Client: How can a small helical binder cover exposed aromatic rings while also satisfying the polar groups between them? That is the problem at this site on an iron chaperone from Rhodobacterales.

Target: MSPKPTDIDSYIAAAPAHMRGALSDLRAALHADLAARGVAVDEVISYAMPGLRLPGRGPVVAGFAAWVRHCSFYPHSGGVIPLFADRIGARGHTKSALHFTPEDPIPSDLLHDMLTARLAEAGAI

Starting binder: SKVKVILLMIKVLLKLQGNPKARKLLKTILKKLKKYGNENTKKELKEVIKSVYDSTSPEDIMEDVYFEMTFDPGDQDLDDDFYMIRQIILNQ

The two are predicted to dock like this:
């Protein structure tokens, strides 16, 4: 059994090789979007899965993981993904997980708008 | 709740019961259900067992487990169990 990851770098390194680029790209896109709007976050590992947490004991506002056939983006809310049903298209999802793959990444404008909804819900904007 | 998370983990492990690692972990998780459960837990477990053959994928259930755990931060034992189940899924 591989050791549990303690940071996002080690999580991505232990992920399936073909998913690592997709995870790194989403991580970078999240940081770029949040930085552009002046929102500070800390990288965390919760339940062995990556997250971005608002400082000062704030909530997790974004997370992600790799699974067998897809990656997932987690806004850490049951109320965000349903708002974007028309823009998700044929992608797999639950109320709290949006699936993506290396071949079908989450568009940056959709990611931006999902983050906007989650940040507003969390009181950060 | 902790019991809801444990019941979802049991459902995943029962769906994966062809895997010896899943059967071994299931024994551990059943002990945790007994530790944290109450009089209603036996009935709830029977309902979980009835639902094992539904069309829900193990991965989708684990995303529900993750969501439940983030709303109600659990003890470190559930963290390890989540990780171990995920590793079983990824290594099938």
């Amino acid at each position: 059994m591989s050791p549990k990851p303690t940071d996002i770098d080690s999580y991505i390194a232990a992920a399936p090789a073909h998913m690592r680029g997709a995870l790194s790209d989403l991580r970078a896109a999240l940081h770029a979007d949040l930085a552009a709007r002046g929102v500070a976050v800390d990288e965390v590992i919760s339940y062995a899965m990556p997250g971005l947490r608002l400082p000062g004991r704030g909530p997790v506002v974004a997370g992600f993981a790799a699974w067998v056939r897809h990656c997932s983006f987690y806004p850490h809310s049951g109320g965000v993904i349903p708002l974007f049903a028309d823009r998700i298209g044929a992608r797999g999802h639950t109320k709290s997980a949006l699936h993506f793959t290396p071949e079908d990444p989450i568009p940056s404008d959709l990611l931006h708008d999902m983050l906007t909804a989650r940040l507003a819900e969390a009181g950060a904007i | 709740s902790k019991v809801k998370v444990i019941l979802l983990m049991i459902k995943v492990l029962l769906k994966l019961q062809g895997n010896p690692k899943a059967r071994k972990l299931l024994k551990t998780i059943l002990k945790k259900l007994k530790k944290y459960g109450n009089e209603n837990t036996k009935k709830e477990l029977k309902e979980v067992i009835k639902s094992v053959y539904d069309s829900t994928s193990p991965e989708d259930i684990m995303e529900d487990v993750y969501f439940e755990m983030t709303f109600d931060p659990g003890d470190q034992d559930l963290d390890d169990d989540f990780y171990m189940i995920r590793q079983i899924i990824l290594n099938q």

Consultant: The binder meets it mainly with its fourth and fifth helices. Every structure and outcome here is computed, so plausible but untested. Changed residues are always the binder's, and the partners they touch are the target's.

Client: What about p.Glu63Asn+p.Asp79Trp+p.Asp80Glu? Glu63 hydrogen-bonds to Ser72, Tyr74 and His99, Asp79 rests on Tyr47, and Asp80 pairs with Lys4.

Consultant: It scores level with the start, which stays. Asn63 bonds to Trp67, Ser72 and Tyr74, and the other two keep their partners, so position 63 may not need a charge.

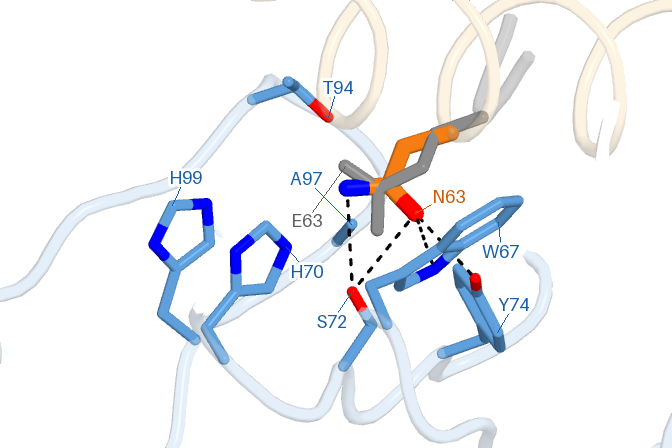
The p.Glu63Asn change near target Ser72, Tyr74 and His99, with the old side chain gray, the new orange and target residues blue. Throughout, dashed lines are the polar contacts of just the one model drawn; the discussion ignores those that don't recur across predictions.

Client: And p.Thr70Arg+p.Tyr83Val+p.Arg86Leu? Thr70 touches Tyr47 and His76, Tyr83 lies along Ser2 to Pro5, and Arg86 bonds to Tyr11 and Ala66's backbone.

Consultant: Binding is predicted to be far worse. Arg70 leaves Tyr47, Val83 reaches only Lys4, and Leu86 packs on Met49 and Trp67. Neither aliphatic side chain can hydrogen-bond, which probably contributes.

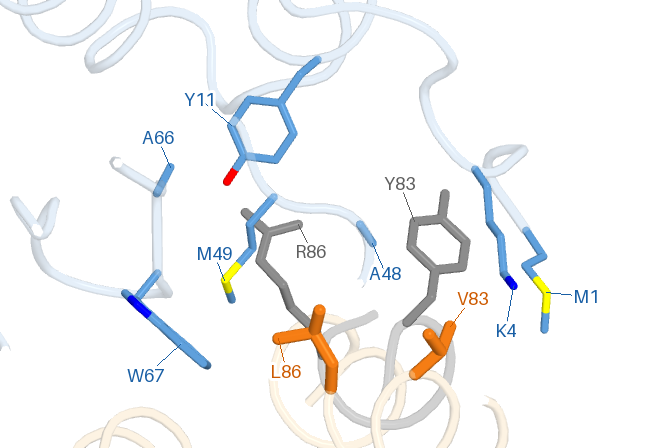
The p.Tyr83Val+p.Arg86Leu changes near target Lys4, Tyr11 and Trp67.

Client: Consider p.Glu63Arg+p.Tyr66Glu+p.Pro73Glu. Glu63 has its three bonds, Tyr66 sits among Tyr47, Met49, Tyr74 and His76, and Pro73 grazes Tyr47.

Consultant: The calculation strongly disfavors it. No reliable arrangement emerges, so I can only suspect that reversing one charge and replacing a ring with another charge disrupts the site.

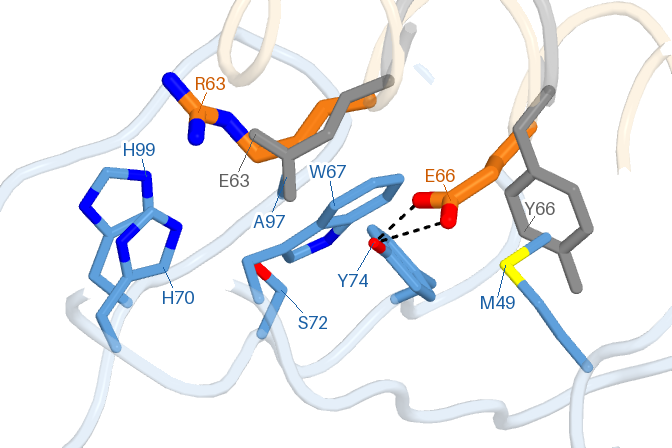
The p.Glu63Arg+p.Tyr66Glu changes near target Met49, Tyr74 and His99.

Client: What of p.Tyr66Asn+p.Asp80Asn? Tyr66 also hydrogen-bonds to His76, and Asp80 forms a salt bridge with Lys4.

Consultant: This is predicted to impair binding. Asn66 touches only Met49, apparently too small to cover that surface, and Asn80 reduces the salt bridge to a hydrogen bond.

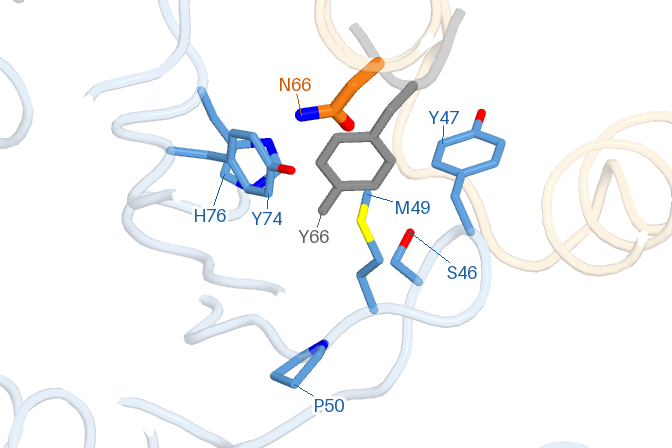
The p.Tyr66Asn change near target Met49, Tyr74 and His76.

Client: How does p.Met62Arg+p.Arg86Leu+p.Ile89Trp fare? Met62 and Arg86 lean on Trp67, which Ile89 only brushes.

Consultant: It scores far below the start, with no dependable placement. Added charge and bulk around Trp67 could be responsible, as could removing Arg86's bonds.

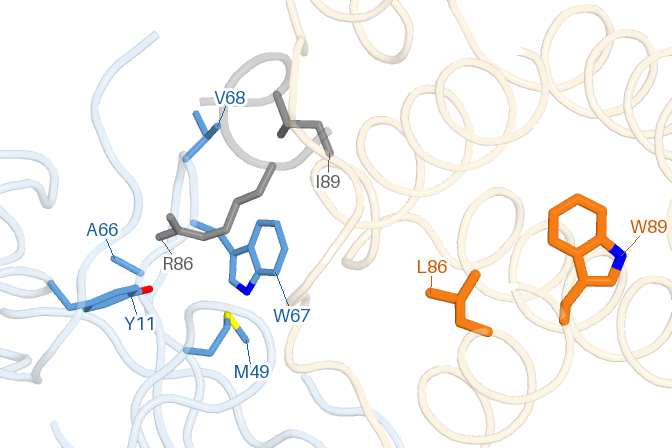
The p.Arg86Leu+p.Ile89Trp changes, laid onto the earlier design's pose, near target Tyr11 and Trp67.

Client: Take p.Thr70His+p.Asp79Glu. Both old residues touch Tyr47, and Thr70 also meets His76.

Consultant: Predicted binding is essentially unchanged, so the start stays. The new histidine keeps both neighbors, and the longer Glu79 reaches Ala48's backbone, without evident benefit.

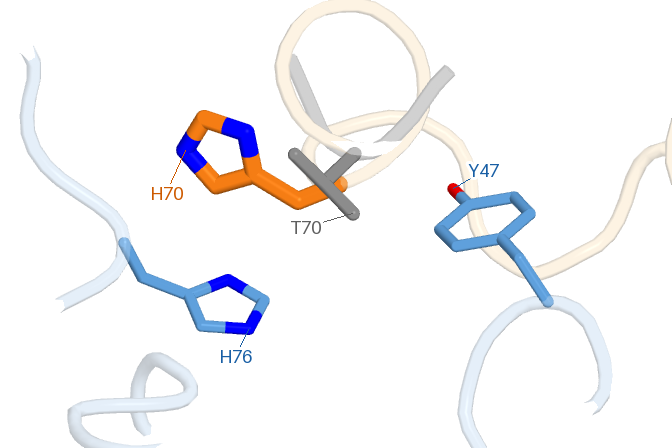
The p.Thr70His change near target Tyr47 and His76.

Client: And p.Glu63Arg+p.Tyr66Arg, replacing the partners of Ser72 and His76?

Consultant: It is predicted to bind much worse. Arg63 bonds to the target's His70 and His99, and Arg66 to His76 and nearby backbone, but the bonds to Ser72 and Tyr74 vanish. Long cations seem to suit this patch poorly, even when they find partners.

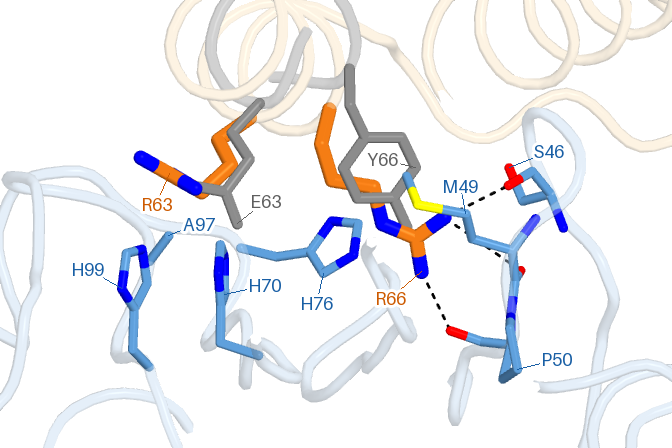
The p.Tyr66Arg+p.Glu63Arg changes near target Met49, His76 and His99.

Client: What about p.Glu63Gln+p.Met69Phe? Glu63 bridges Ser72, Tyr74 and His99, while Met69 packs on Tyr47 and bonds to it through its backbone.

Consultant: This is heavily disfavored by the calculation. Gln63 bonds to the target's His70 and Ser72 but loses Tyr74 and His99, and Phe69 loses the backbone bond. Either could matter, though the earlier asparagine argues against blaming charge alone.

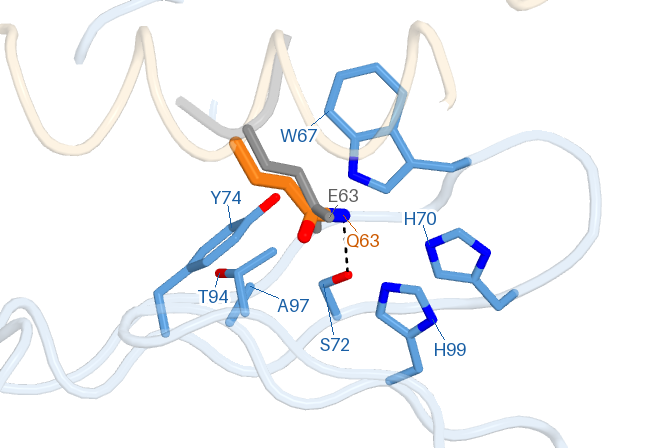
The p.Glu63Gln change near target His70, Ser72, Tyr74 and His99.

Client: Consider p.Glu59Gln+p.Asp79Leu+p.Asp80Glu. Glu59 touches Trp67 and Val68, Asp79 touches Tyr47, and Asp80 pairs with Lys4.

Consultant: It scores below the start. All three keep their partners, and although some neighboring packing slips, the contacts offer no clear explanation.

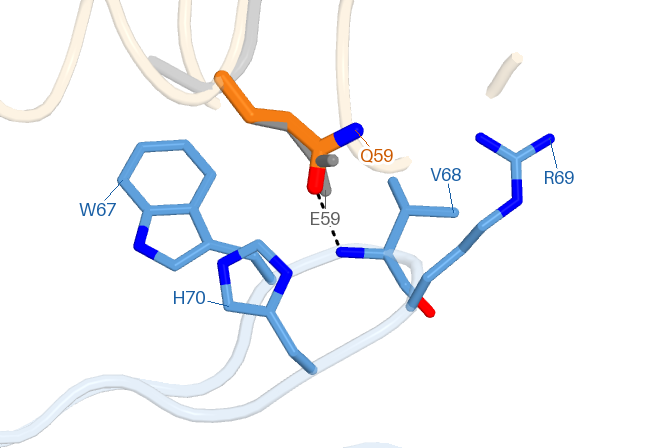
The p.Glu59Gln change near target Trp67 and Val68.

Client: What of p.Glu63Asp+p.Arg86Tyr+p.Asn91Lys? Glu63 holds its polar trio, Arg86 bonds to Tyr11 and Ala66, and Asn91 has no lasting partner.

Consultant: The calculation favors it, making it the best design so far. Asp63 keeps all three bonds and adds Thr94. Tyr86 keeps both bonds and extends its packing to Met49 and Ala66, while Lys91 grazes Ser2. Extra packing with the bonds preserved probably helps, but the credit cannot be divided.

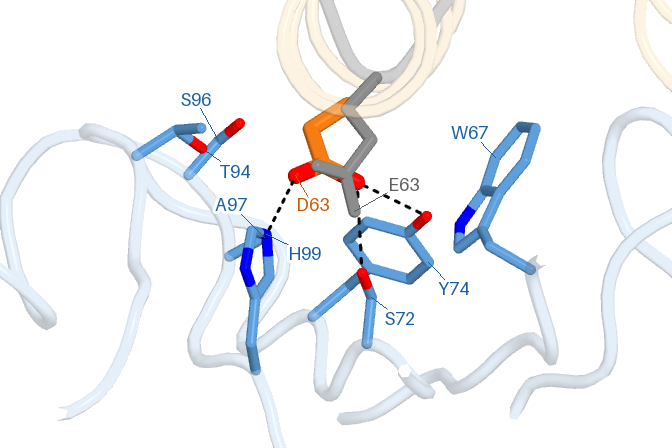
The p.Glu63Asp change near target Ser72, Tyr74, Thr94 and His99.

Client: On that design, how does p.Tyr66His+p.Thr70Met fare? Tyr66 spans Tyr47, Met49, Tyr74 and His76, and Thr70 now touches only Tyr47.

Consultant: It scores about the same and is not kept. His66 gives up Met49 and the His76 bond, while Met70 picks up His76, perhaps compensating.

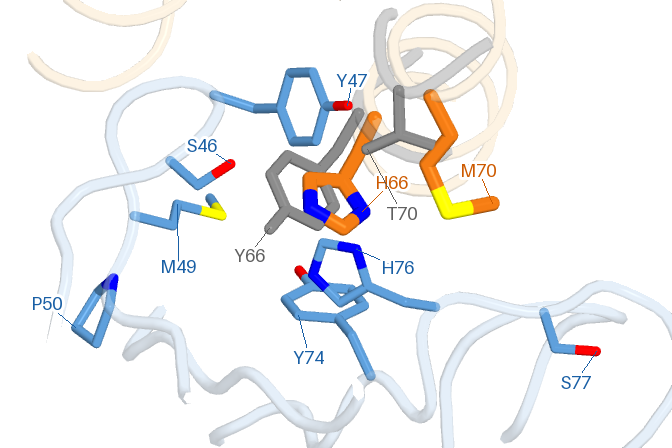
The p.Tyr66His+p.Thr70Met changes near target Tyr47, Met49 and His76.

Client: And p.Thr70His+p.Asp79Glu in this setting? Both old residues touch Tyr47, and Asp79 now pairs with Lys4.

Consultant: Here the pair is predicted to improve binding, and it carries forward. The binder's His70 bonds to Ser46 and packs on Tyr47 and His76, while Glu79 keeps Lys4 and adds Ala48's backbone. The Ser46 bond, absent before, may explain the different outcome.

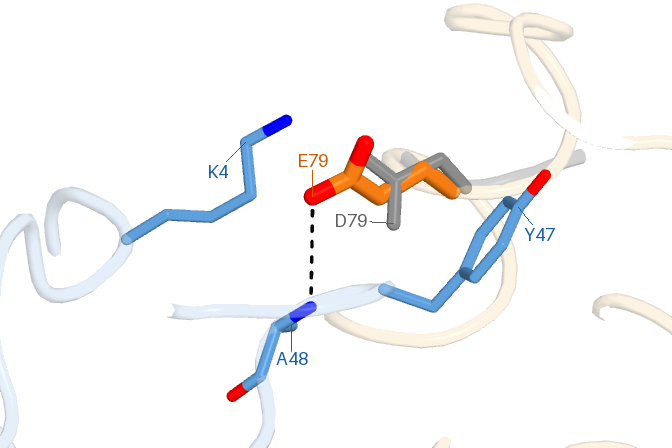
The p.Asp79Glu change near target Lys4, Tyr47 and Ala48.

Client: Take p.His70Gln+p.Glu79Thr+p.Tyr83Asp. The binder's His70 bonds to Ser46, Glu79 to Lys4 and Ala48, and Tyr83 to Pro3's backbone.

Consultant: It is predicted to bind worse than the best design so far. All those bonds go, though Gln70 finds one to His76. Thr79 and Asp83 are likely too short to replace the lost contacts.

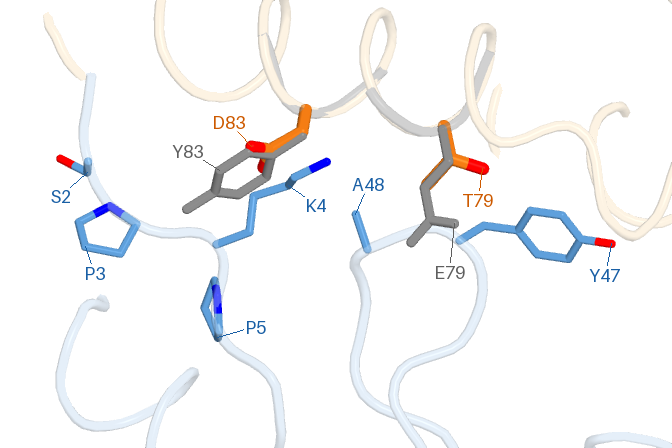
The p.Tyr83Asp+p.Glu79Thr changes near target Pro3, Lys4 and Ala48.

Client: What about p.Asp75Thr+p.Gln76Glu? Asp75, in a loop, skims Tyr47, and Gln76 hardly reaches Lys4.

Consultant: This scores above the best design so far and replaces it. Thr75 hydrogen-bonds to Tyr47 as a bond from the binder's Gly74 backbone disappears, and Glu76 just brushes Tyr47. The threonine may be the better partner, though the changes come together.

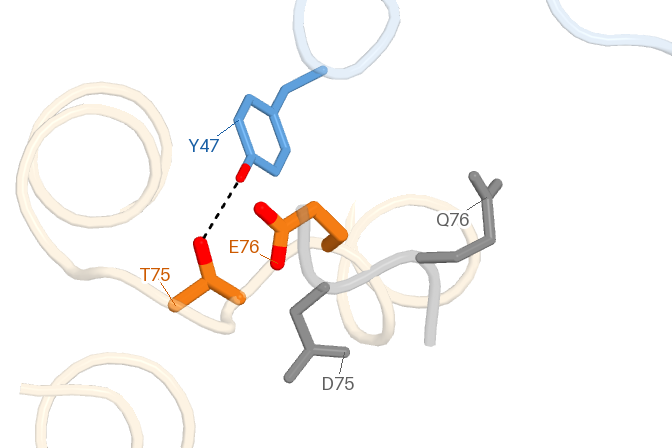
The p.Asp75Thr+p.Gln76Glu changes near target Tyr47, with the old binder laid onto the new pose.

Client: And p.Glu79Arg+p.Leu90Phe? Glu79 links Lys4, Tyr47 and Ala48, and Leu90 covers Trp67 and Val68.

Consultant: The pair is predicted to impair binding severely. Phe90 adds Pro16 and Ala66, but Arg79 keeps only Tyr47, and Thr75's bond goes. A positive charge near Lys4 is a plausible cause.

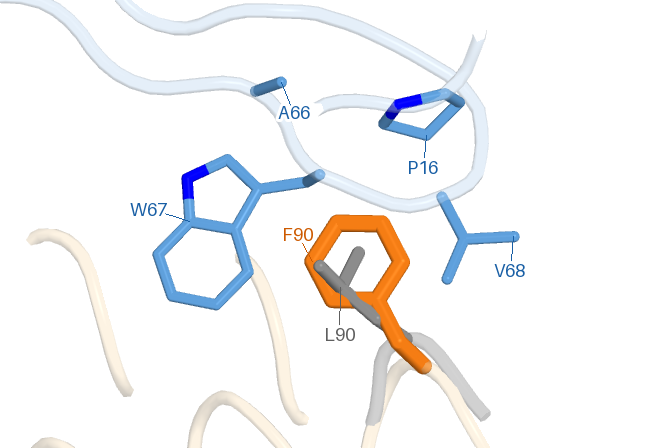
The p.Leu90Phe change near target Pro16, Ala66, Trp67 and Val68.

Client: Consider p.Tyr66His+p.His70Met+p.Tyr83Phe. These residues bond to His76, Ser46 and Pro3, respectively.

Consultant: The calculation disfavors it. All three bonds disappear, and the binder's Asp63 loses Ser72. Histidine and methionine were tolerated earlier, but methionine now displaces a bonding side chain, and Phe83 lacks the hydroxyl, which may account for the drop.

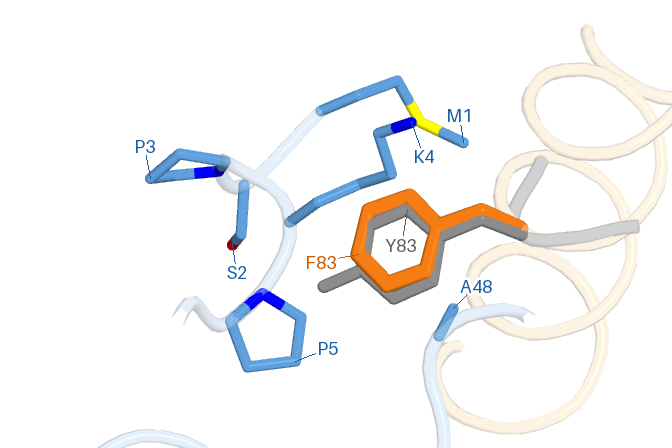
The p.Tyr83Phe change near target Pro3, Lys4, Pro5 and Ala48.

Client: What of p.Phe67Trp+p.Phe71Leu+p.Tyr86Leu? Phe67 lies on His76, Ser77, Gly78 and Ser96, Phe71 has no regular partner, and Tyr86 bonds to Tyr11 and Ala66.

Consultant: It scores below the best design so far. The new tryptophan keeps the same neighbors and Leu71 stays clear, while Leu86 loses both bonds, making it the likeliest cause.

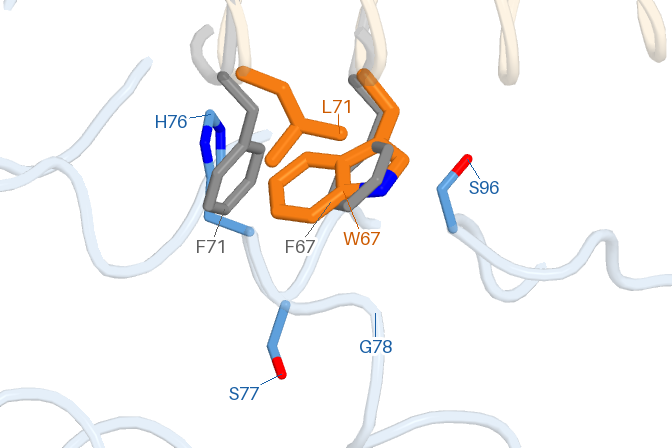
The p.Phe67Trp+p.Phe71Leu changes, with target His76, Ser77, Gly78 and Ser96.

Client: Which design comes out best overall?

Consultant: The one carrying p.Glu63Asp+p.Thr70His+p.Asp75Thr+p.Gln76Glu+p.Asp79Glu+p.Arg86Tyr+p.Asn91Lys. It is predicted to bind far better than the start, with a confidently modelled interface.

Final binder: SKVKVILLMIKVLLKLQGNPKARKLLKTILKKLKKYGNENTKKELKEVIKSVYDSTSPEDIMDDVYFEMHFDPGTEDLEDDFYMIYQIILKQ

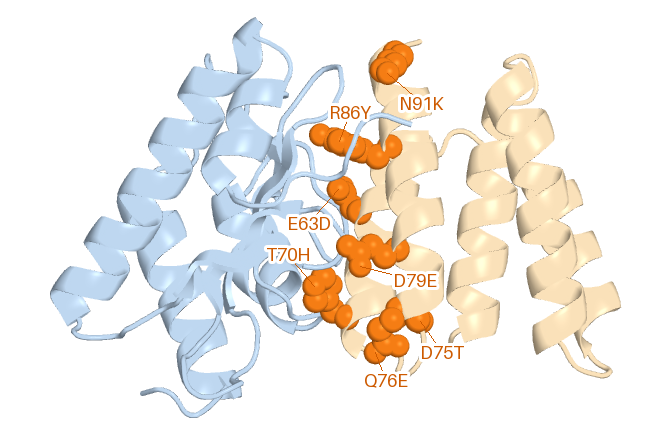
The whole final complex, target pale blue and binder pale orange, with side chains that differ from the start as orange spheres.

Client: So what does this target want from a binder?

Consultant: The predictions favor rings that both pack and hydrogen-bond: tyrosine at binder positions 66, 83 and 86, facing the target's His76, N-terminal stretch and Tyr11, and histidine at 70 beside Ser46. They favor aspartate at 63 for Ser72, Tyr74 and His99, acids at 79 and 80 near Lys4, and threonine at 75 for Tyr47. The binder's Met62, Ile89 and Leu90 supply nonpolar cover for the target's Trp67, and its Phe67 lies against the His76 loop.

They disfavor designs with arginine at 62, 63, 66, 70 or 79, glutamine at 63, leucine at 86, or small side chains at 66 and 83. Every change comes in combination, so each preference remains an inference.